Designing a small binder for Pre-mRNA-processing factor 6

The binder covers a mostly helical surface of Pre-mRNA-processing factor 6, where nonpolar side chains lie among charged ones beside a short loop. All structures and outcomes here are computed, and none has been tested in the laboratory.

Target: MASMLPSYGGDINDVKKARLLLKSVRETNPSHPPAWIASARLEEVVGKVQAARNLIMRGTEHCQKSEDVWLEAARLMPLDLARGIVTHAVRHLPQSVKIWVKAADLEQEPKAKKQVLRRALEHVPNSVRLWKAAVELEDEEDARIMLSRAVECCPTSVDVSSKVYIYLLASSLFYYL

Starting binder: MSEEEQIEFLESLVAALEQAIKDIASSSSSDDDDDDDDEAIELLEFIVDFLQKLIKKKKKELKQ

In silico complex, binder last:
């Protein structure tokens, strides 16, 4: 993917050739995400940020099931617009851990981050990455409780899960003795 | 339970978790459940890291 983009700092004719090639690929295969991402990144590299934003938003219309297109759109937008983009994206891709993590990262207030991750875990309760992000926002006591929940929800062997669950509960009890 | 006894308990828990990770890793090299085993190892490693930070914090408090 990155190898399709020319390095900026070359001849203006190289940029024009890349732009025309990428436009042809998009017109021939508009439901293929890499052409949209490469087109937006080319415009970004040459300093045409608004053109890059326009291109990637068209990409989200044609490639609604592409995690990468949604994430690229969010990256190119200012914060308020990025929040709207990821809100829309999770409606199309509610099982995307990466988009949920991006949604939480875009929230600056810890309470808002917690709420986003709680909703994410309602949709993807078996994601270790989402549990790790949620645990890191909690104090030590609540983190232990949340880790016990993660062990219950995430894929581990039954024997290992039982041992970890018992140990985490026992460790929590020792703090209060 | 003393702080030193709490630290010893946590260290034994970490050792048990590290052994569980080794057991899963050796099993995963020989069967079809590699993706589930990778997720389990990731979670257990996160828990080990959490507990090791807790142990370090408690050892620092003991010195004070």
């Amino acid at each position: 993917m990155a190898s399709m983009l020319p390095s900026y700092g070359g001849d203006i004719n190289d940029v024009k050739k890349a732009r025309l090639l990428l436009k042809s690929v998009r017109e021939t295969n508009p439901s293929h995400p890499p052409a949209w991402i490469a087109s937006a990144r080319l415009e970004e590299v040459v300093g045409k940020v608004q053109a890059a934003r326009n291109l990637i938003m068209r990409g989200t219309e044609h490639c609604q099931k592409s995690e990468d297109v949604w994430l690229e759109a969010a990256r190119l937008m200012p914060l308020d617009l990025a929040r709207g983009i990821v809100t829309h994206a999770v409606r199309h891709l509610p099982q995307s851990v990466k988009i949920w993590v991006k949604a939480a990262d875009l929230e600056q207030e810890p309470k808002a981050k917690k709420q986003v991750l709680r909703r994410a875990l309602e949709h993807v309760p078996n994601s270790v990455r989402l549990w790790k992000a949620a645990v890191e926002l909690e104090d030590e006591e609540d983190a232990r409780i949340m880790l016990s929940r993660a062990v219950e929800c995430c894929p581990t062997s039954v024997d290992v899960s039982s041992k970890v669950y018992i140990y985490l509960l026992a460790s929590s009890l020792f703090y209060y003795l | 339970m003393s702080e030193e006894e709490q630290i010893e308990f946590l260290e034994s828990l970490v050792a048990a978790l590290e052994q569980a990770i080794k057991d899963i890793a050796s099993s995963s090299s020989s069967d079809d459940d590699d993706d589930d085993d990778d997720e389990a190892i990731e979670l257990l490693e996160f828990i080990v890291d959490f507990l090791q930070k807790l142990i370090k914090k408690k050892k620092k408090e003991l010195k004070q």

The binder has 64 residues and two helices, so any residue numbered above 64 is the target's. Each variant is built on and compared with the current lead, initially the starting binder.

1. Problem: What does Leu17Asp+Lys58Phe do?

Solution: Predicted affinity falls. Neither Leu17, in the first helix, nor Lys58, in the second, touches the target steadily, and the variant cannot be placed reliably. Replacing leucine with a charge may disturb the binder's own packing. The starting binder stays.

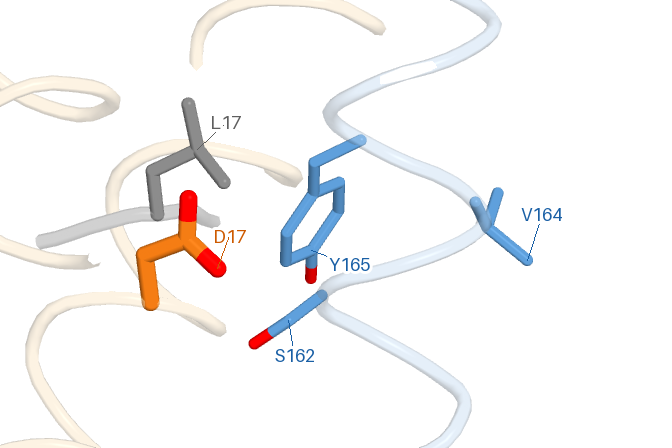
Leu17Asp near target Ser162, Val164 and Tyr165, with the old side chain gray, the new one orange and target residues blue. Here and below, any dashes link polar atoms that lie close in one sampled model; the text goes by what most predictions agree on, which may be fewer bonds.

2. Problem: How does Phe9Leu+Leu43Ile fare?

Solution: It is expected to be a weaker binder and is dropped. In the lead, Phe9 rests against target Ser171 and Phe174, and Leu43 against Val128. The variant's position is uncertain; losing the ring or adding a branch near the helix backbone could spoil the fit.

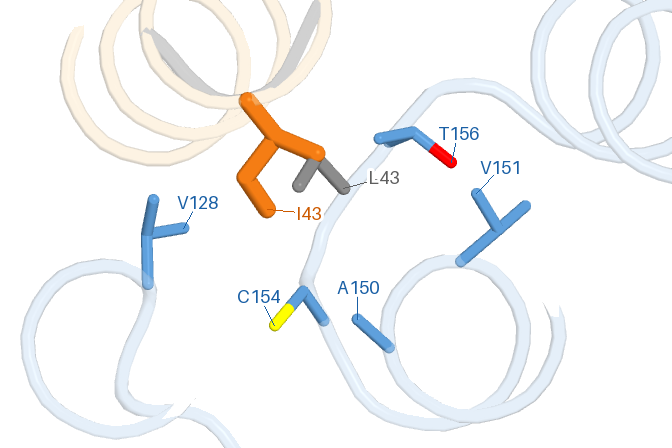
Leu43Ile, overlaid on the earlier pose, with target Val128, Val151 and Thr156.

3. Problem: What follows from Phe50His+Leu54Val?

Solution: Predicted affinity decreases, so the lead stands. Phe50 lies against target Ala143, Arg144 and Leu147, and Leu54 meets Glu140. No dependable pose emerges, perhaps because histidine is too polar for this largely hydrocarbon patch.

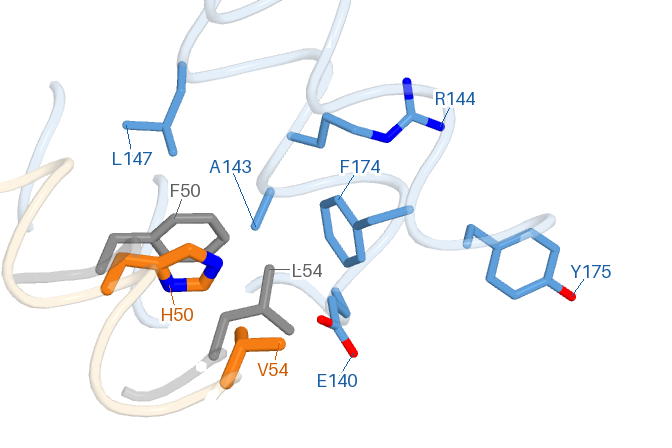
Phe50His+Leu54Val with target Glu140, Ala143, Arg144 and Leu147.

4. Problem: What is the effect of Ala16Glu+Glu39Pro?

Solution: The pair is predicted to diminish binding and is discarded. Ala16 touches target Tyr167, while Glu39 only grazes Val128. The new contacts are unresolved. Glutamate may be too long here, or proline may distort the second helix.

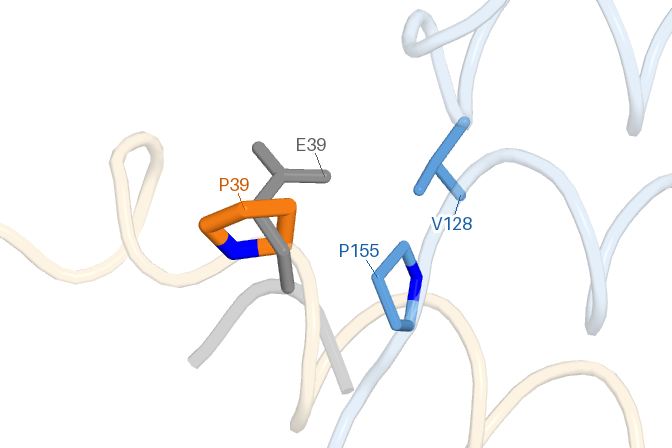
Glu39Pro with target Val128 and Pro155.

5. Problem: How does Ala40Lys+Ile47Val compare?

Solution: Predicted affinity falls, and neither mutation is kept. Ala40 sits against Thr156 in the target's loop, and Ile47 against Leu168. With no clear pose, possible explanations include lysine crowding the loop and valine leaving a gap.

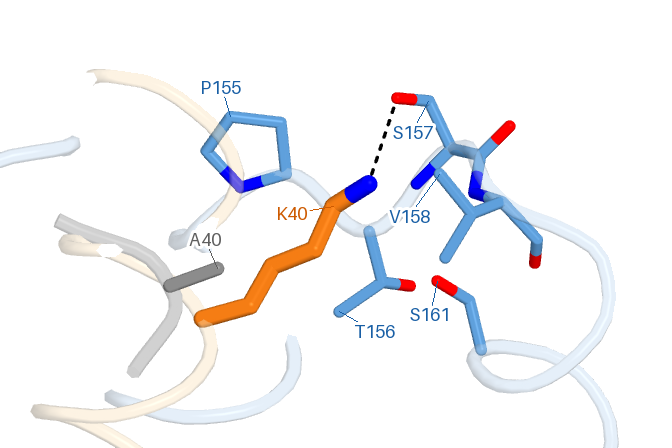
Ala40Lys with target Pro155, Thr156 and Ser157.

6. Problem: What does Leu13Ala+Asp36Glu do?

Solution: Predicted affinity rises, making this the current lead. Ala13 keeps leucine's contact with target Tyr167, and position 36 has no steady partner before or after. Binder Phe9 now reaches Tyr167, and Ile47 reaches Val164. The smaller alanine may let the helices settle closer, though neither mutation is tested alone.

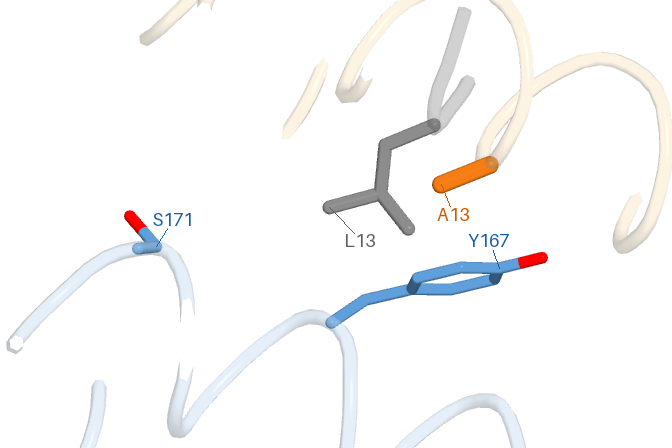
Leu13Ala with target Tyr167 and Ser171.

7. Problem: What comes of Leu51Ser+Lys57Arg?

Solution: The variant is expected to be a weaker binder and is set aside. Leu51 brushes target Leu168, and Lys57 forms a salt bridge with Glu140. The variant finds no trustworthy placement. Arginine preserves the charge, so losing leucine's nonpolar bulk seems the likelier cause.

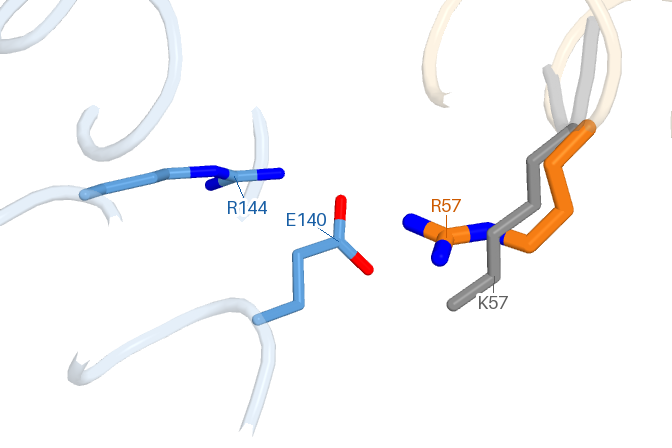
Lys57Arg, overlaid on the earlier pose, with target Glu140 and Arg144.

8. Problem: How does Ala20Met+Glu42Met fare?

Solution: Predicted affinity decreases sharply, and the lead is unchanged. Ala20 meets target Val160, while Glu42 touches Val128 and pairs with Lys132. The new pose is unreliable. Methionine cannot make that salt bridge and may be too bulky at position 20.

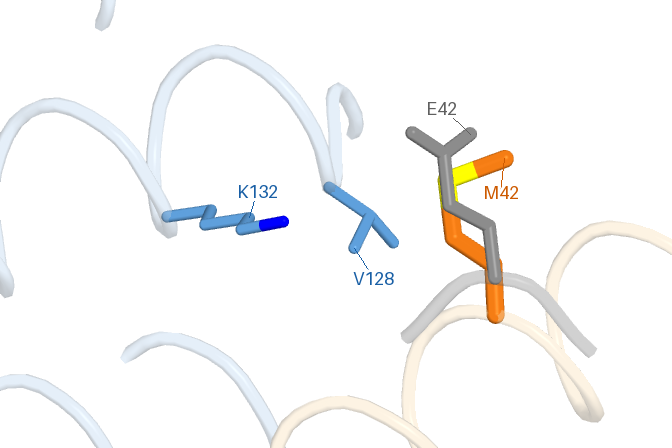
Glu42Met with target Val128 and Lys132.

9. Problem: What does Phe9Trp do alone?

Solution: Predicted affinity is about the same, so Phe9 stays. Phenylalanine contacts target Tyr167, Ala170 and Phe174, whereas tryptophan keeps only the first two. The larger ring seems to fit without adding anything.

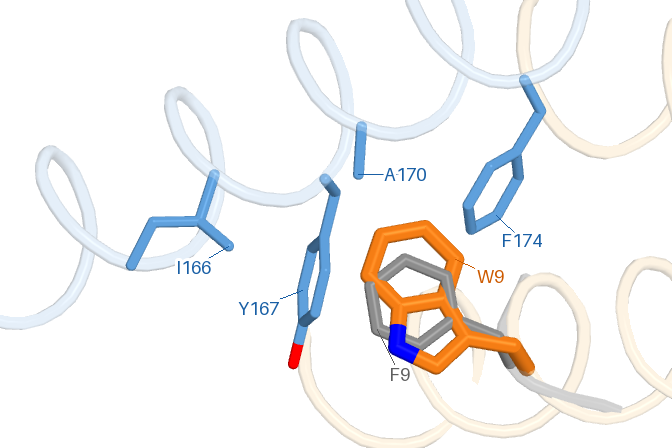
Phe9Trp with target Tyr167, Ala170 and Phe174.

10. Problem: What is the effect of Ser12Asp+Ala16Asp?

Solution: It is predicted to boost binding and becomes the current lead. Ala16 by now only skims target Tyr167, but Asp16 presses against it and forms a hydrogen bond, a natural pairing of carboxylate and tyrosine hydroxyl. Binder Leu10 also gains Phe174. Position 12 stays without a steady contact, so Asp16 is the likelier, though unproven, contributor.

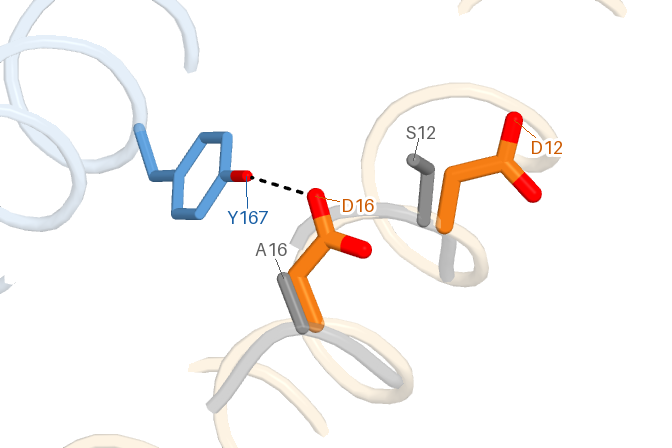
Ser12Asp+Ala16Asp with target Tyr167.

11. Problem: What follows from Ala13Gly?

Solution: Predicted affinity holds roughly level, and Ala13 is retained. Without the methyl group, contact with target Tyr167 becomes faint, while binder Leu10 picks up Ser171. These changes may offset each other.

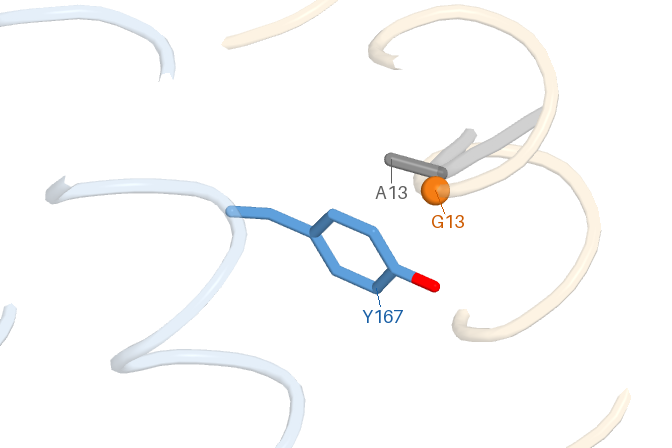
Ala13Gly with target Tyr167.

12. Problem: How does Phe46Glu compare?

Solution: It is expected to be a far weaker binder and is dropped. Phe46 spans target Lys132, Val135, Glu136 and Leu147, and the variant has no credible pose. Despite the nearby lysine, burying a charge beside valine, leucine and another glutamate is probably costly.

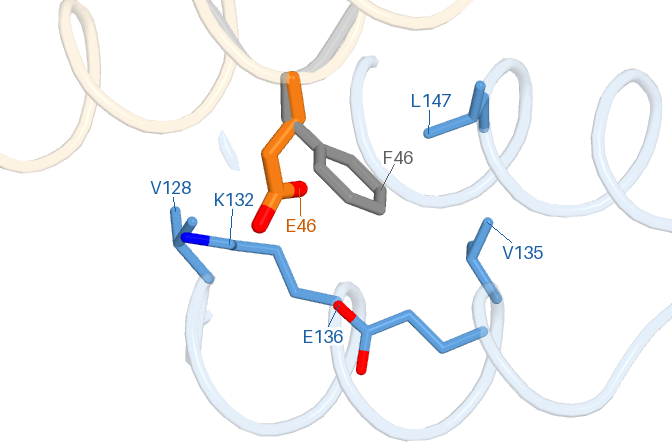
Phe46Glu, overlaid on the earlier pose, with target Lys132, Val135, Glu136 and Leu147.

13. Problem: What about Phe46Leu?

Solution: Predicted affinity increases, and this becomes the current lead. Leu46 keeps target Lys132 and Leu147 but gives up Val135 and Glu136, and binder Glu42 loses its packing and salt bridge with Lys132. These contacts do not explain the gain. The site appears to need nonpolar character without requiring a ring.

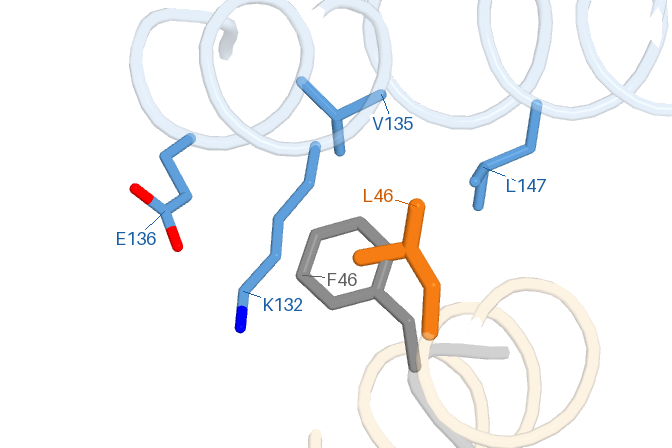
Phe46Leu with target Lys132, Val135, Glu136 and Leu147.

14. Problem: What does Glu39Thr+Ala40Ser do?

Solution: Predicted affinity rises, and both mutations are carried forward. Glu39 and Ala40 only graze target Val128 and Thr156, respectively; Thr39 now rests on Pro155, and Ser40 hydrogen-bonds to Thr156. Binder Leu46 gains Trp131 and Ile47 gains Leu147, while Leu43 leaves Val128. Short hydroxyl-bearing side chains seem to suit the loop, although their separate effects are unknown.

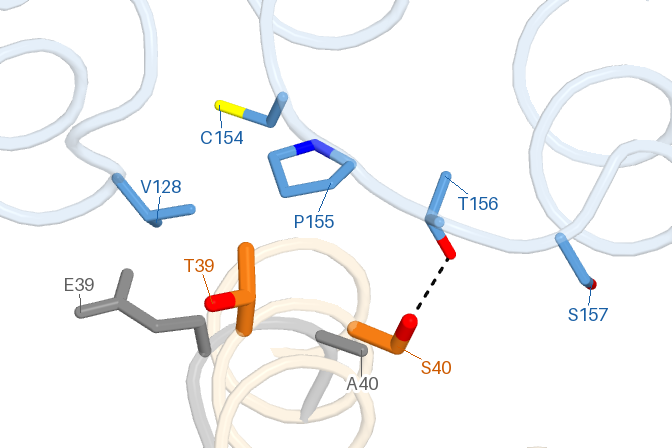
Glu39Thr+Ala40Ser with target Val128, Pro155 and Thr156.

15. Problem: What comes of Leu54Val+Lys57Arg?

Solution: The variant is expected to be a stronger binder and takes the lead. Leu54 lightly touches target Glu140, Arg144 and Ser171, whereas Val54 settles against Glu140. Arg57 keeps lysine's salt bridge to Glu140 and adds packing. Binder Ile47 regains Leu168, and Lys58 loses Phe174. Both mutations appeared in weaker-scoring variants earlier, which points to Phe50His and Leu51Ser as the causes there, although the surrounding sequence has since changed.

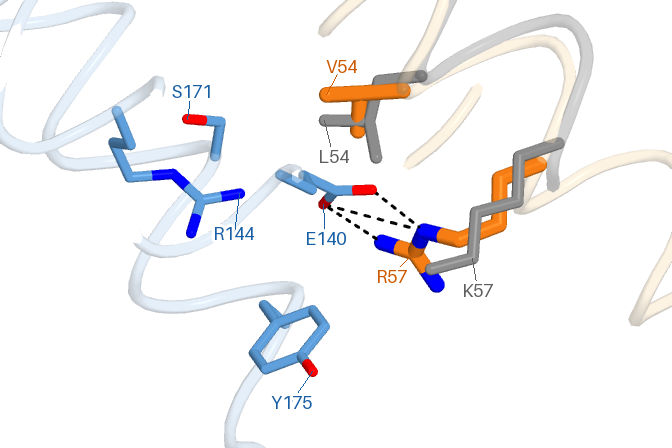
Leu54Val+Lys57Arg with target Glu140, Arg144 and Ser171.

This last variant is the best overall, with a confidently modelled interface and predicted affinity far above the start.

Final binder: MSEEEQIEFLEDAVADLEQAIKDIASSSSSDDDDDEDDTSIELLELIVDFLQKVIKRKKKELKQ

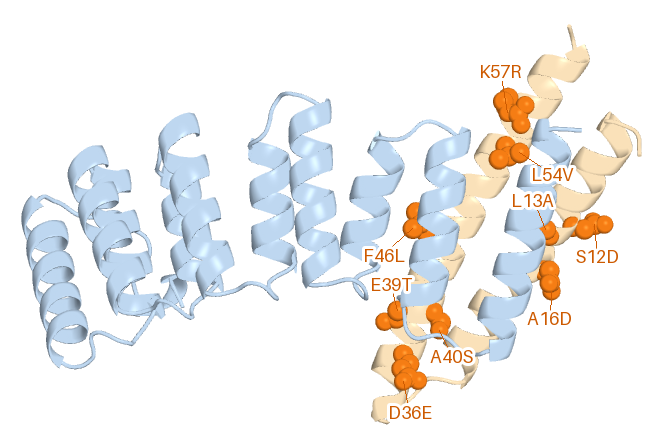
The final complex, with the target pale blue, the binder pale orange and side chains that differ from the start as orange spheres.

What does this target want from a binder? On the first helix, the predictions favor an aromatic residue at position 9 and leucine at 10, around target Tyr167 and Phe174. They also favor a small residue at 13 and aspartate at 16, which in the final model hydrogen-bonds to Tyr167 and forms a salt bridge with Lys163.

On the second helix, they favor nonpolar Leu46, Ile47 and Phe50 over target Leu147 and its neighbors, with Val54 and positively charged Arg57 at Glu140. Short polar residues suit positions 39 and 40 by the loop, though the Ser40 hydrogen bond is not evident in the final model.

The clearest thing to avoid is a negative charge at position 46. Paired mutations also suggest caution with polar residues at 17, 50 and 51, long side chains at 20 and 40, proline at 39, and loss of the glutamate at 42.